The target was a potassium channel protein from Methanosarcinales, possibly a single domain of it. The site spanned hydrophobic strands and neighbouring helices and loops, with charged residues among them.

Target sequence: MVDTENNFNPDDHMVLIGFGDVGRRVAGVLHDENVNFIIIDTDHGKLKDSEYNYIIGDGVDEETLKRAGVETAHTVIITLGSDTNAIFSTLVARNLNPHAIMLVRANHQPSIDKIYKAGADYVASLPSTAGQMLTRLTLTEQESEEMILMYEGIMVEKYKVTHRSPLKNKSIIELNLIETTGCSIIGIQEGDTLLTKITPEQKIKENSTLAIVGTEEQIKKFKNRFEHKE

The starting design was an 85-residue minibinder: NDEKEEAIQFFKNLMDYISQRNPGVSEDVKETFQKILEDAEEFDDDFDDLDDLIQFLFFTFFILLIIYNRFGGSSFSSFFRRRRR

This is the structural model for those sequences.
């Protein structure tokens, strides 16, 4: 029952399912952006002192979702801590609303495909792109060819700068990579040092390893452009 | 040197990439997300887990795109692969 809302408009609202650590932070952003939204969580203790509109209920329960206005929601955001519940909540929400934009948390990689098949538009997974990329970049002796992180068609790949590379001794701004390739450099490993703050004046050293980001086509373009040629 | 700071810088770089590839991303999205990244960088350990921070940042970026796209009219179809069944 939606009994804590007096100005709730169910036609252009967002529904936030789950009020754990991620959900609470997302609610803060929605609130600061003056978004019309309602929260579903099973734990009244988390919500009782908040100023948010909420329903105490199970995010996989059809009647709970209906009371939150899922049938007419613009966006449904699912941050449940259980992948099983995320899959079922997505299924129920999509059945109620074929048109809403659905953002869904996945806690384990094998669940990602199942959540997409349940009707999610975007799935955020636990193996973080940043954490995995940074870890791989610091393991120079153990780095296989590349750690490829595929999220929504975007890849992160390493690129070794050899002594013959045209990248050697060039600054980031001088290369103008976005315009020429579409890629960006998001990390540079220089021996034992990992650089994550990349200034435009940063020069690329011989024998460094770059973390580059782009689509598959953009990374191909980067590799083709910076292969050494006579 | 905190893994949190390195992850936040990674998202700053990724945000720049996505924003430049998608000209429909409004300046309001960029400014708001930048402020959220700065707050996460300065704020004392509200997140217990780096993965939760990363998930929050991904959700926040797409939520801001949704919010501001209602007024900007840009296409984000390259980020919305599987919308319907």
């Amino acid at each position: 029952m939606v009994d804590t809302e007096n100005n709730f408009n169910p036609d252009d609202h967002m529904v936030l399912i789950g009020f754990g650590d991620v959900g609470r932070r997302v609610a803060g952003v929605l609130h600061d952006e003056n978004v019309n939204f309602i929260i579903i969580d099973t734990d009244h203790g988390k919500l009782k002192d908040s100023e948010y509109n909420y329903i105490i209920g199970d995010g996989v329960d059809e009647e709970t979702l209906k009371r939150a206005g899922v049938e007419t929601a613009h966006t449904v955001i699912i941050t449940l801590g259980s992948d099983t519940n995320a899959i079922f909540s997505t299924l129920v929400a999509r059945n109620l609303n074929p048109h809403a934009i659905m953002l869904v948390r996945a806690n384990h990689q094998p669940s990602i495909d199942k959540i997409y098949k349940a009707g999610a538009d975007y799935v955020a997974s636990l193996p973080s792109t940043a954490g995995q990329m940074l870890t791989r970049l610091t393991l120079t002796e153990q780095e296989s060819e590349e750690m490829i992180l595929m999220y929504e068609g975007i890849m992160v790949e390493k690129y070794k700068v050899t002594h013959r590379s045209p990248l050697k001794n060039k600054s980031i701004i001088e290369l103008n990579l976005i315009e020429t390739t579409g890629c960006s450099i998001i990390g540079i490993q220089e021996g034992d040092t990992l650089l994550t703050k990349i200034t435009p004046e940063q020069k690329i050293k011989e024998n460094s390893t770059l973390a580059i980001v782009g689509t598959e086509e953009q990374i191909k373009k980067f590799k083709n452009r910076f292969e050494h040629k006579e | 040197n905190d893994e949190k700071e390195e992850a936040i810088q990674f998202f700053k770089n990724l945000m720049d990439y996505i924003s430049q590839r998608n000209p429909g991303v409004s300046e309001d999205v960029k400014e708001t997300f930048q402020k959220i990244l700065e707050d996460a960088e300065e704020f004392d350990d509200d997140f217990d887990d780096l993965d939760d921070l990363i998930q929050f940042l991904f959700f926040t970026f797409f939520i801001l795109l949704i919010i501001y796209n209602r007024f900007g009219g840009s296409s984000f179809s390259s980020f919305f692969r599987r919308r319907r069944r």

All structures and binding outcomes here came from computation, and none was measured. Edited positions always belong to the binder, and each trial was compared with the current lead, initially the starting design.

Trial 1 changed F to M at position 47, a loop residue against target R25, and F to L at position 56, which lay on target R25, V26 and V29 from helix 3. Predicted affinity was lower. No reliable pose emerged, so the loss of either ring could have been responsible.

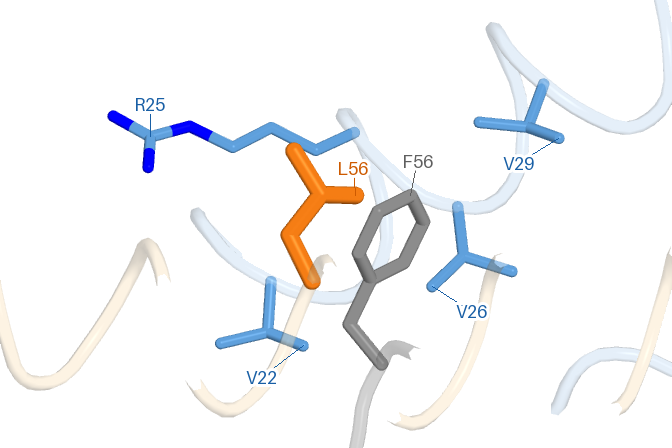
F to L at position 56 beside target R25, V26 and V29, with the old side chain gray, the new one orange and the target blue. Only one of the repeated predictions is pictured each time, with dashes for its possible hydrogen bonds; only those that persist from model to model count as bonds in the text.

Trial 2 put F to W at position 43, in a loop that only grazed target R25. Predicted affinity was essentially unchanged. The larger ring rested more fully on R25, apparently to little benefit.

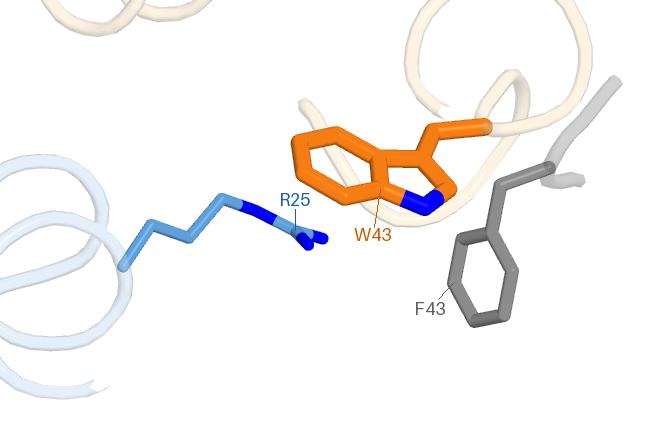
F to W at position 43, with target R25.

Trial 3 combined F to Q at position 10, in helix 1 against target M133 and I186, with I to T at position 63, in helix 3 against target I77. Predicted affinity was far lower, with no dependable pose. Both edits made hydrophobic contact positions polar, a plausible cause.

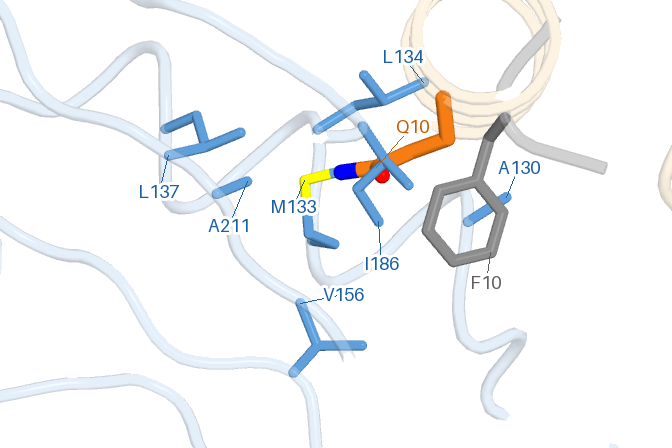
F to Q at position 10, overlaid on the earlier pose, with target M133 and I186.

Trial 4 tested F to Y at position 56, the ring on target R25, V26 and V29. Predicted affinity held level. Tyrosine kept R25 and V29, suggesting that this spot could accommodate a hydroxyl on the ring.

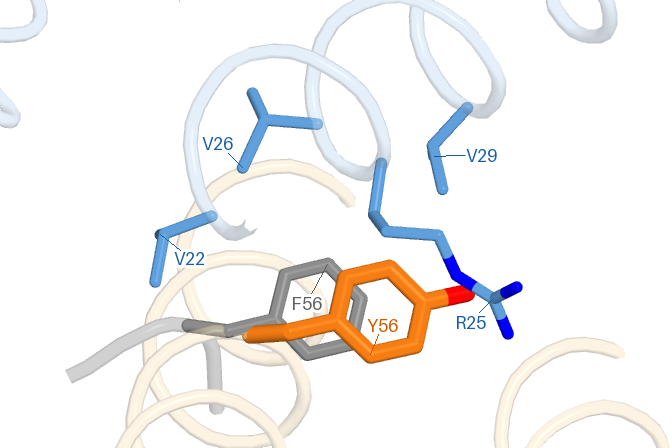
F to Y at position 56, with target R25, V26 and V29.

Trial 5 paired E to R at position 41, in helix 2 without lasting target contact, and L to F at position 64, in helix 3 against target E33. The pair gave lower predicted affinity. Without a trustworthy pose, neither the charge reversal nor the added bulk could be singled out.

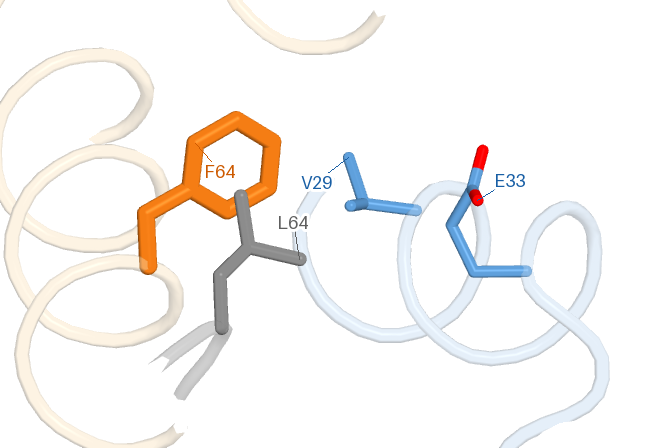
L to F at position 64, with target V29 and E33.

Trial 6 made F to M at position 10, on target M133 and I186, and F to I at position 80, on target Y122 from helix 4. Predicted affinity stayed about the same. Methionine reached target L134, I186, L194 and T196, while isoleucine merely brushed target I101 and Y122. Position 10 seemed to need hydrophobic character more than a ring.

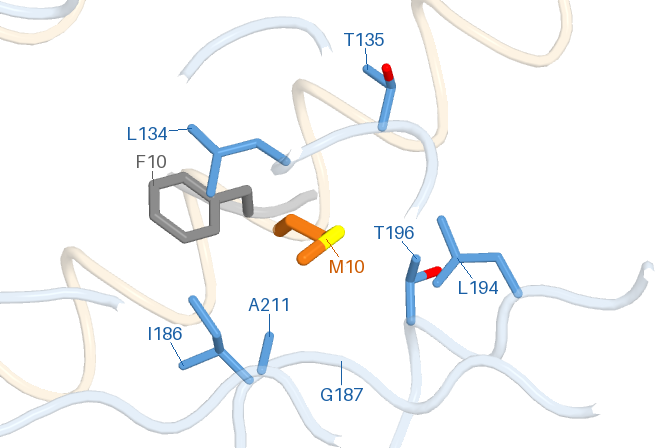
F to M at position 10, with target L134, I186, L194 and T196.

Trial 7 changed F to L at position 59, where helix 3 pressed into target V22, I77, T79, L103, V104, R105 and A124. Predicted affinity was higher, and this became the current lead. Leucine touched just target V26 and A124, while binder F11 gained target L126. Thinner contacts do not explain a gain, though the ring may have been crowded.

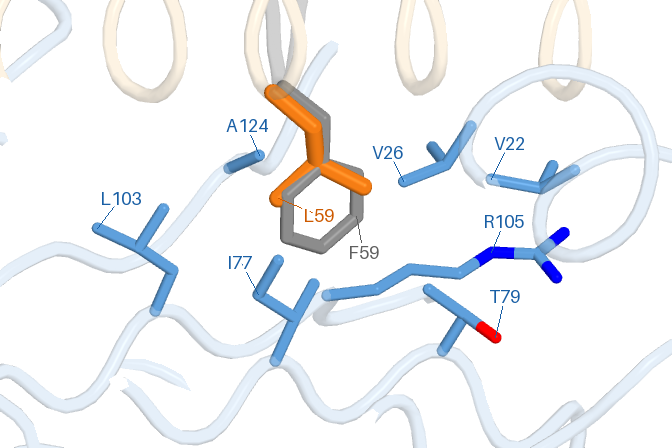
F to L at position 59, with target V26, L103, R105 and A124.

Trial 8 brought two edits to helix 3: F to L at position 62, on target L103 and Y122, and L to H at position 64, on target E33. Predicted affinity came out far lower, and the binder could not be placed reliably. Reduced hydrophobic coverage at either position might have contributed.

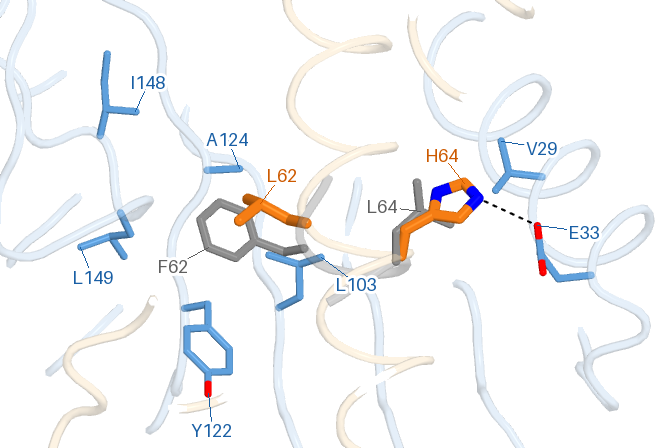
F to L at position 62 and L to H at position 64, with target E33, L103 and Y122.

Trial 9 joined D to F at position 51, in helix 3 beside target S128, with L to Y at position 59, on target V26 and A124. The result was far lower predicted affinity and no credible pose. A ring returning to 59 fitted the crowding idea, but losing the polar residue at 51 could equally have mattered.

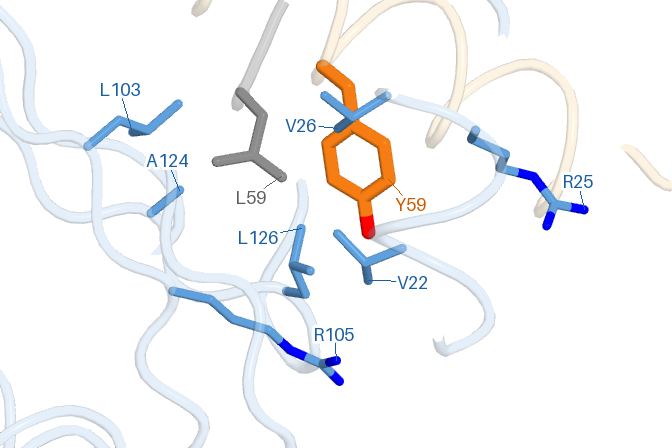
L to Y at position 59, with target V26, L103 and A124.

Trial 10 made I to V at position 18, in helix 1 lightly touching target Y151 and I154, and F to M at position 56, on target R25, V26 and V29. Predicted affinity was much lower. Valine made no lasting contact and methionine kept only R25, so uncovering the target's two valines was one likely cost.

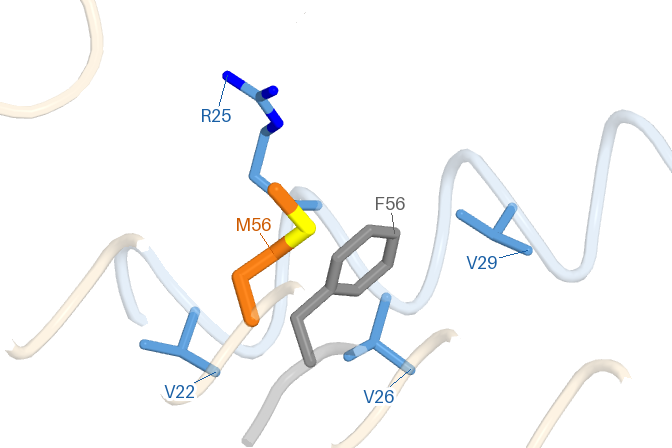
F to M at position 56, with target R25, V26 and V29.

Trial 11 introduced D to E at position 48, a loop residue near the like-charged target D21, and F to R at position 71, in helix 3 with no stable target contact. Predicted affinity was higher, and both edits were carried forward. The pose shifted, and binder R71 formed a salt bridge with target E33 and a hydrogen bond to its backbone. Binder E48 remained near D21, making arginine the likelier contributor, though it was not tested alone.

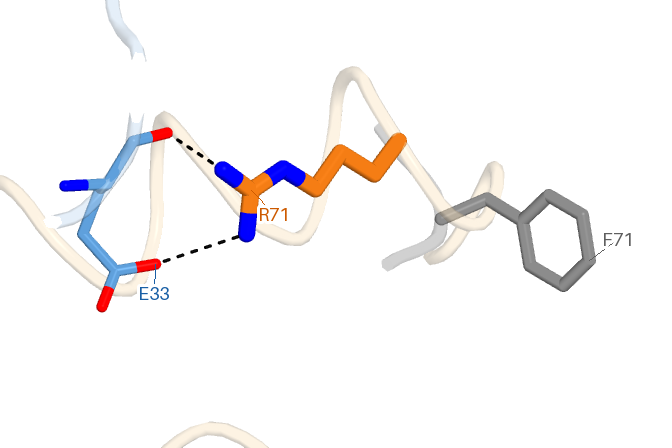
F to R at position 71, with target E33.

Trial 12 combined L to V at position 14, in helix 1 on target I186, with D to Q at position 46, a loop residue salt-bridged to target R25. Predicted affinity hardly moved. Valine met target M150 instead, and glutamine hydrogen-bonded to R25, perhaps standing in for the charge pair.

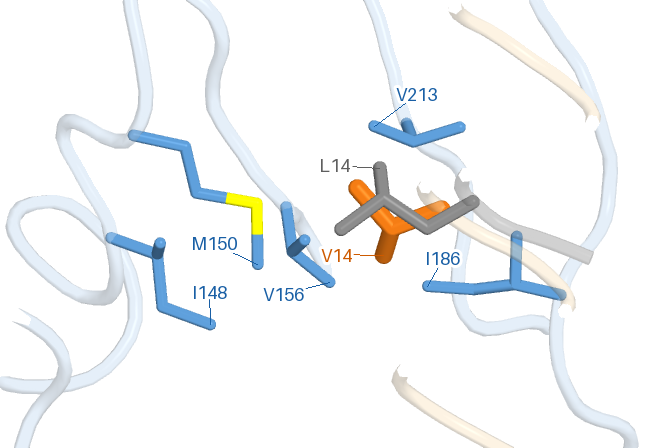
L to V at position 14, with target M150 and I186.

Trial 13 changed Q to E at position 9, in helix 1 against target T196 and K197, and F to Y at position 47, against target D21, V22 and R25. Predicted affinity was again similar. Glutamate kept its neighbours without forming a salt bridge to K197, and tyrosine's new hydrogen bond to R25 may have offset its lost contacts with D21 and V22.

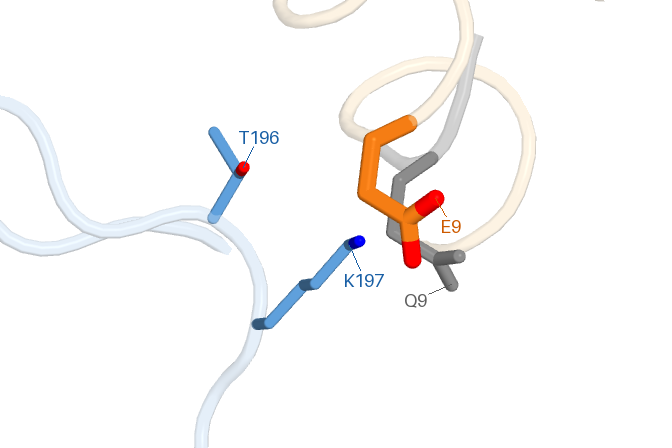
Q to E at position 9, with target T196 and K197.

Trial 14 paired I to V at position 36, in helix 2 on target V29, with F to Q at position 58, in helix 3 on target I148. With higher predicted affinity, this variant became the current lead. Valine lost its contact, but glutamine hydrogen-bonded to target Y122 and the backbone of target S125 and L126. An amide can satisfy exposed backbone groups as a phenyl ring cannot, which probably helped, although the edits were not separated.

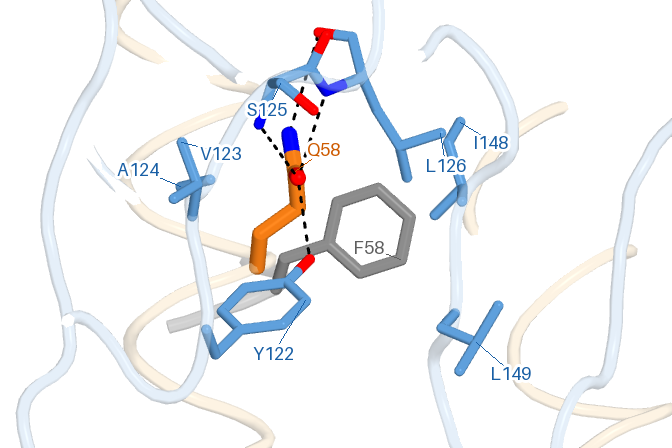
F to Q at position 58, with target Y122, S125 and L126.

Trial 15 made F to R at position 56, on target R25, V26 and V29, and F to Y at position 79, in helix 4 on target Y151. Predicted affinity was far lower. In a shifted pose, tyrosine met target L149 and E152, while arginine sat near R25, where it was probably repelled.

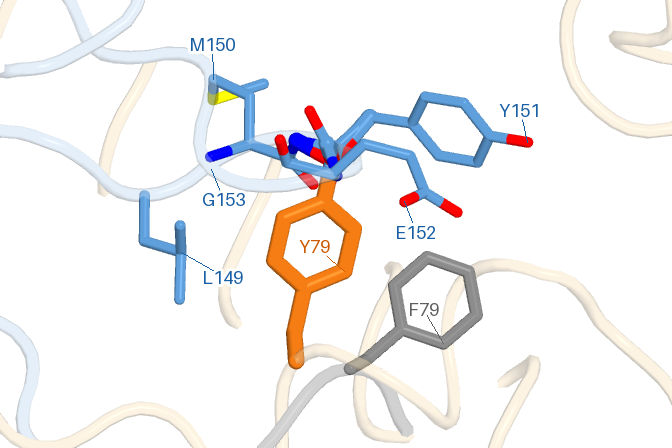
F to Y at position 79, with target L149, Y151 and E152.

Trial 16 coupled F to R at position 56, again replacing the ring on target R25, V26 and V29, with N to H at position 22, a loop residue without steady contact. Here too, predicted affinity was much lower. The pose moved, histidine reached target Y151 and E152, and arginine made no lasting contact. Two large losses sharing one edit pointed toward position 56.

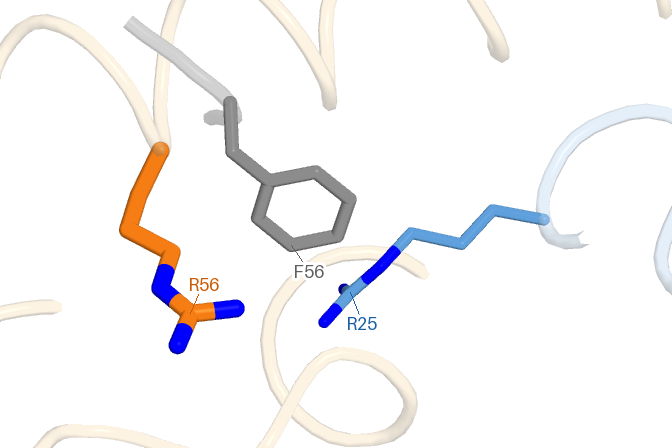
F to R at position 56 near target R25, with the old binder overlaid on the new pose.

Trial 17 changed L to E at position 14, on target I186, and Q to A at position 55, in helix 3, hydrogen-bonded to target R105 and the backbone of target A106. Predicted affinity was lower. The pose shifted, glutamate left I186, and alanine touched R105 without either hydrogen bond. Either loss could have accounted for the drop.

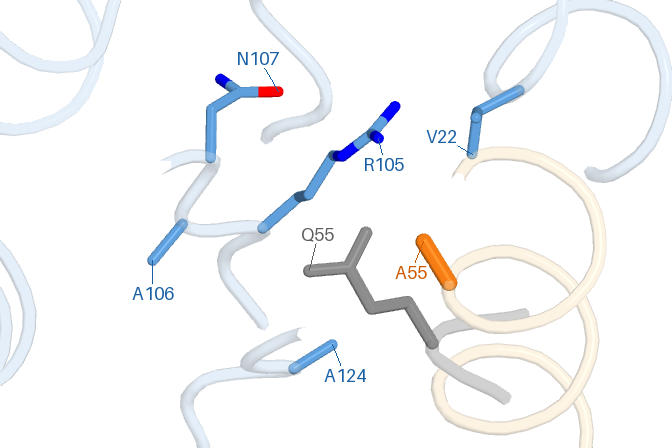
Q to A at position 55, with target R105 and A106.

The best design came from trial 14, with far higher predicted affinity than the start and a confidently modelled interface. It carried I to V at position 36, D to E at position 48, F to Q at position 58, F to L at position 59 and F to R at position 71.

Final sequence: NDEKEEAIQFFKNLMDYISQRNPGVSEDVKETFQKVLEDAEEFDDDFEDLDDLIQFLQLTFFILLIIYNRRGGSSFSSFFRRRRR

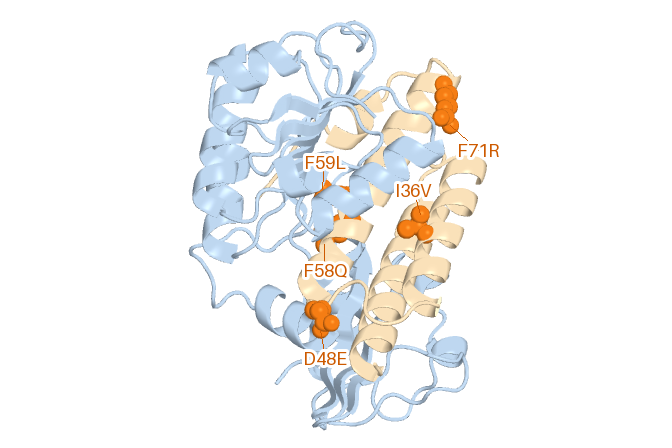
The final complex, with the target pale blue, the binder pale orange and the changed side chains as orange spheres.

For this target, the predictions favored a hydrophobic face on helix 3: an aromatic ring at 56 over target R25, V26 and V29, leucine rather than phenylalanine at 59, and F62 and I63 retained against target L103 and I77. Helix 1 supplied a second patch around target I186, suited to hydrophobic residues at 10 and 14.

Around these, the predictions favored polar side chains with specific partners: glutamine at 55 for target R105, glutamine at 58 for the backbone of target S125 and L126, and arginine at 71 for target E33. They argued against nonaromatic residues at 56, especially arginine, rings at 59, and polar replacements at 10, 14 or 63. Much of this evidence came from paired edits, so those individual assignments remained inferences.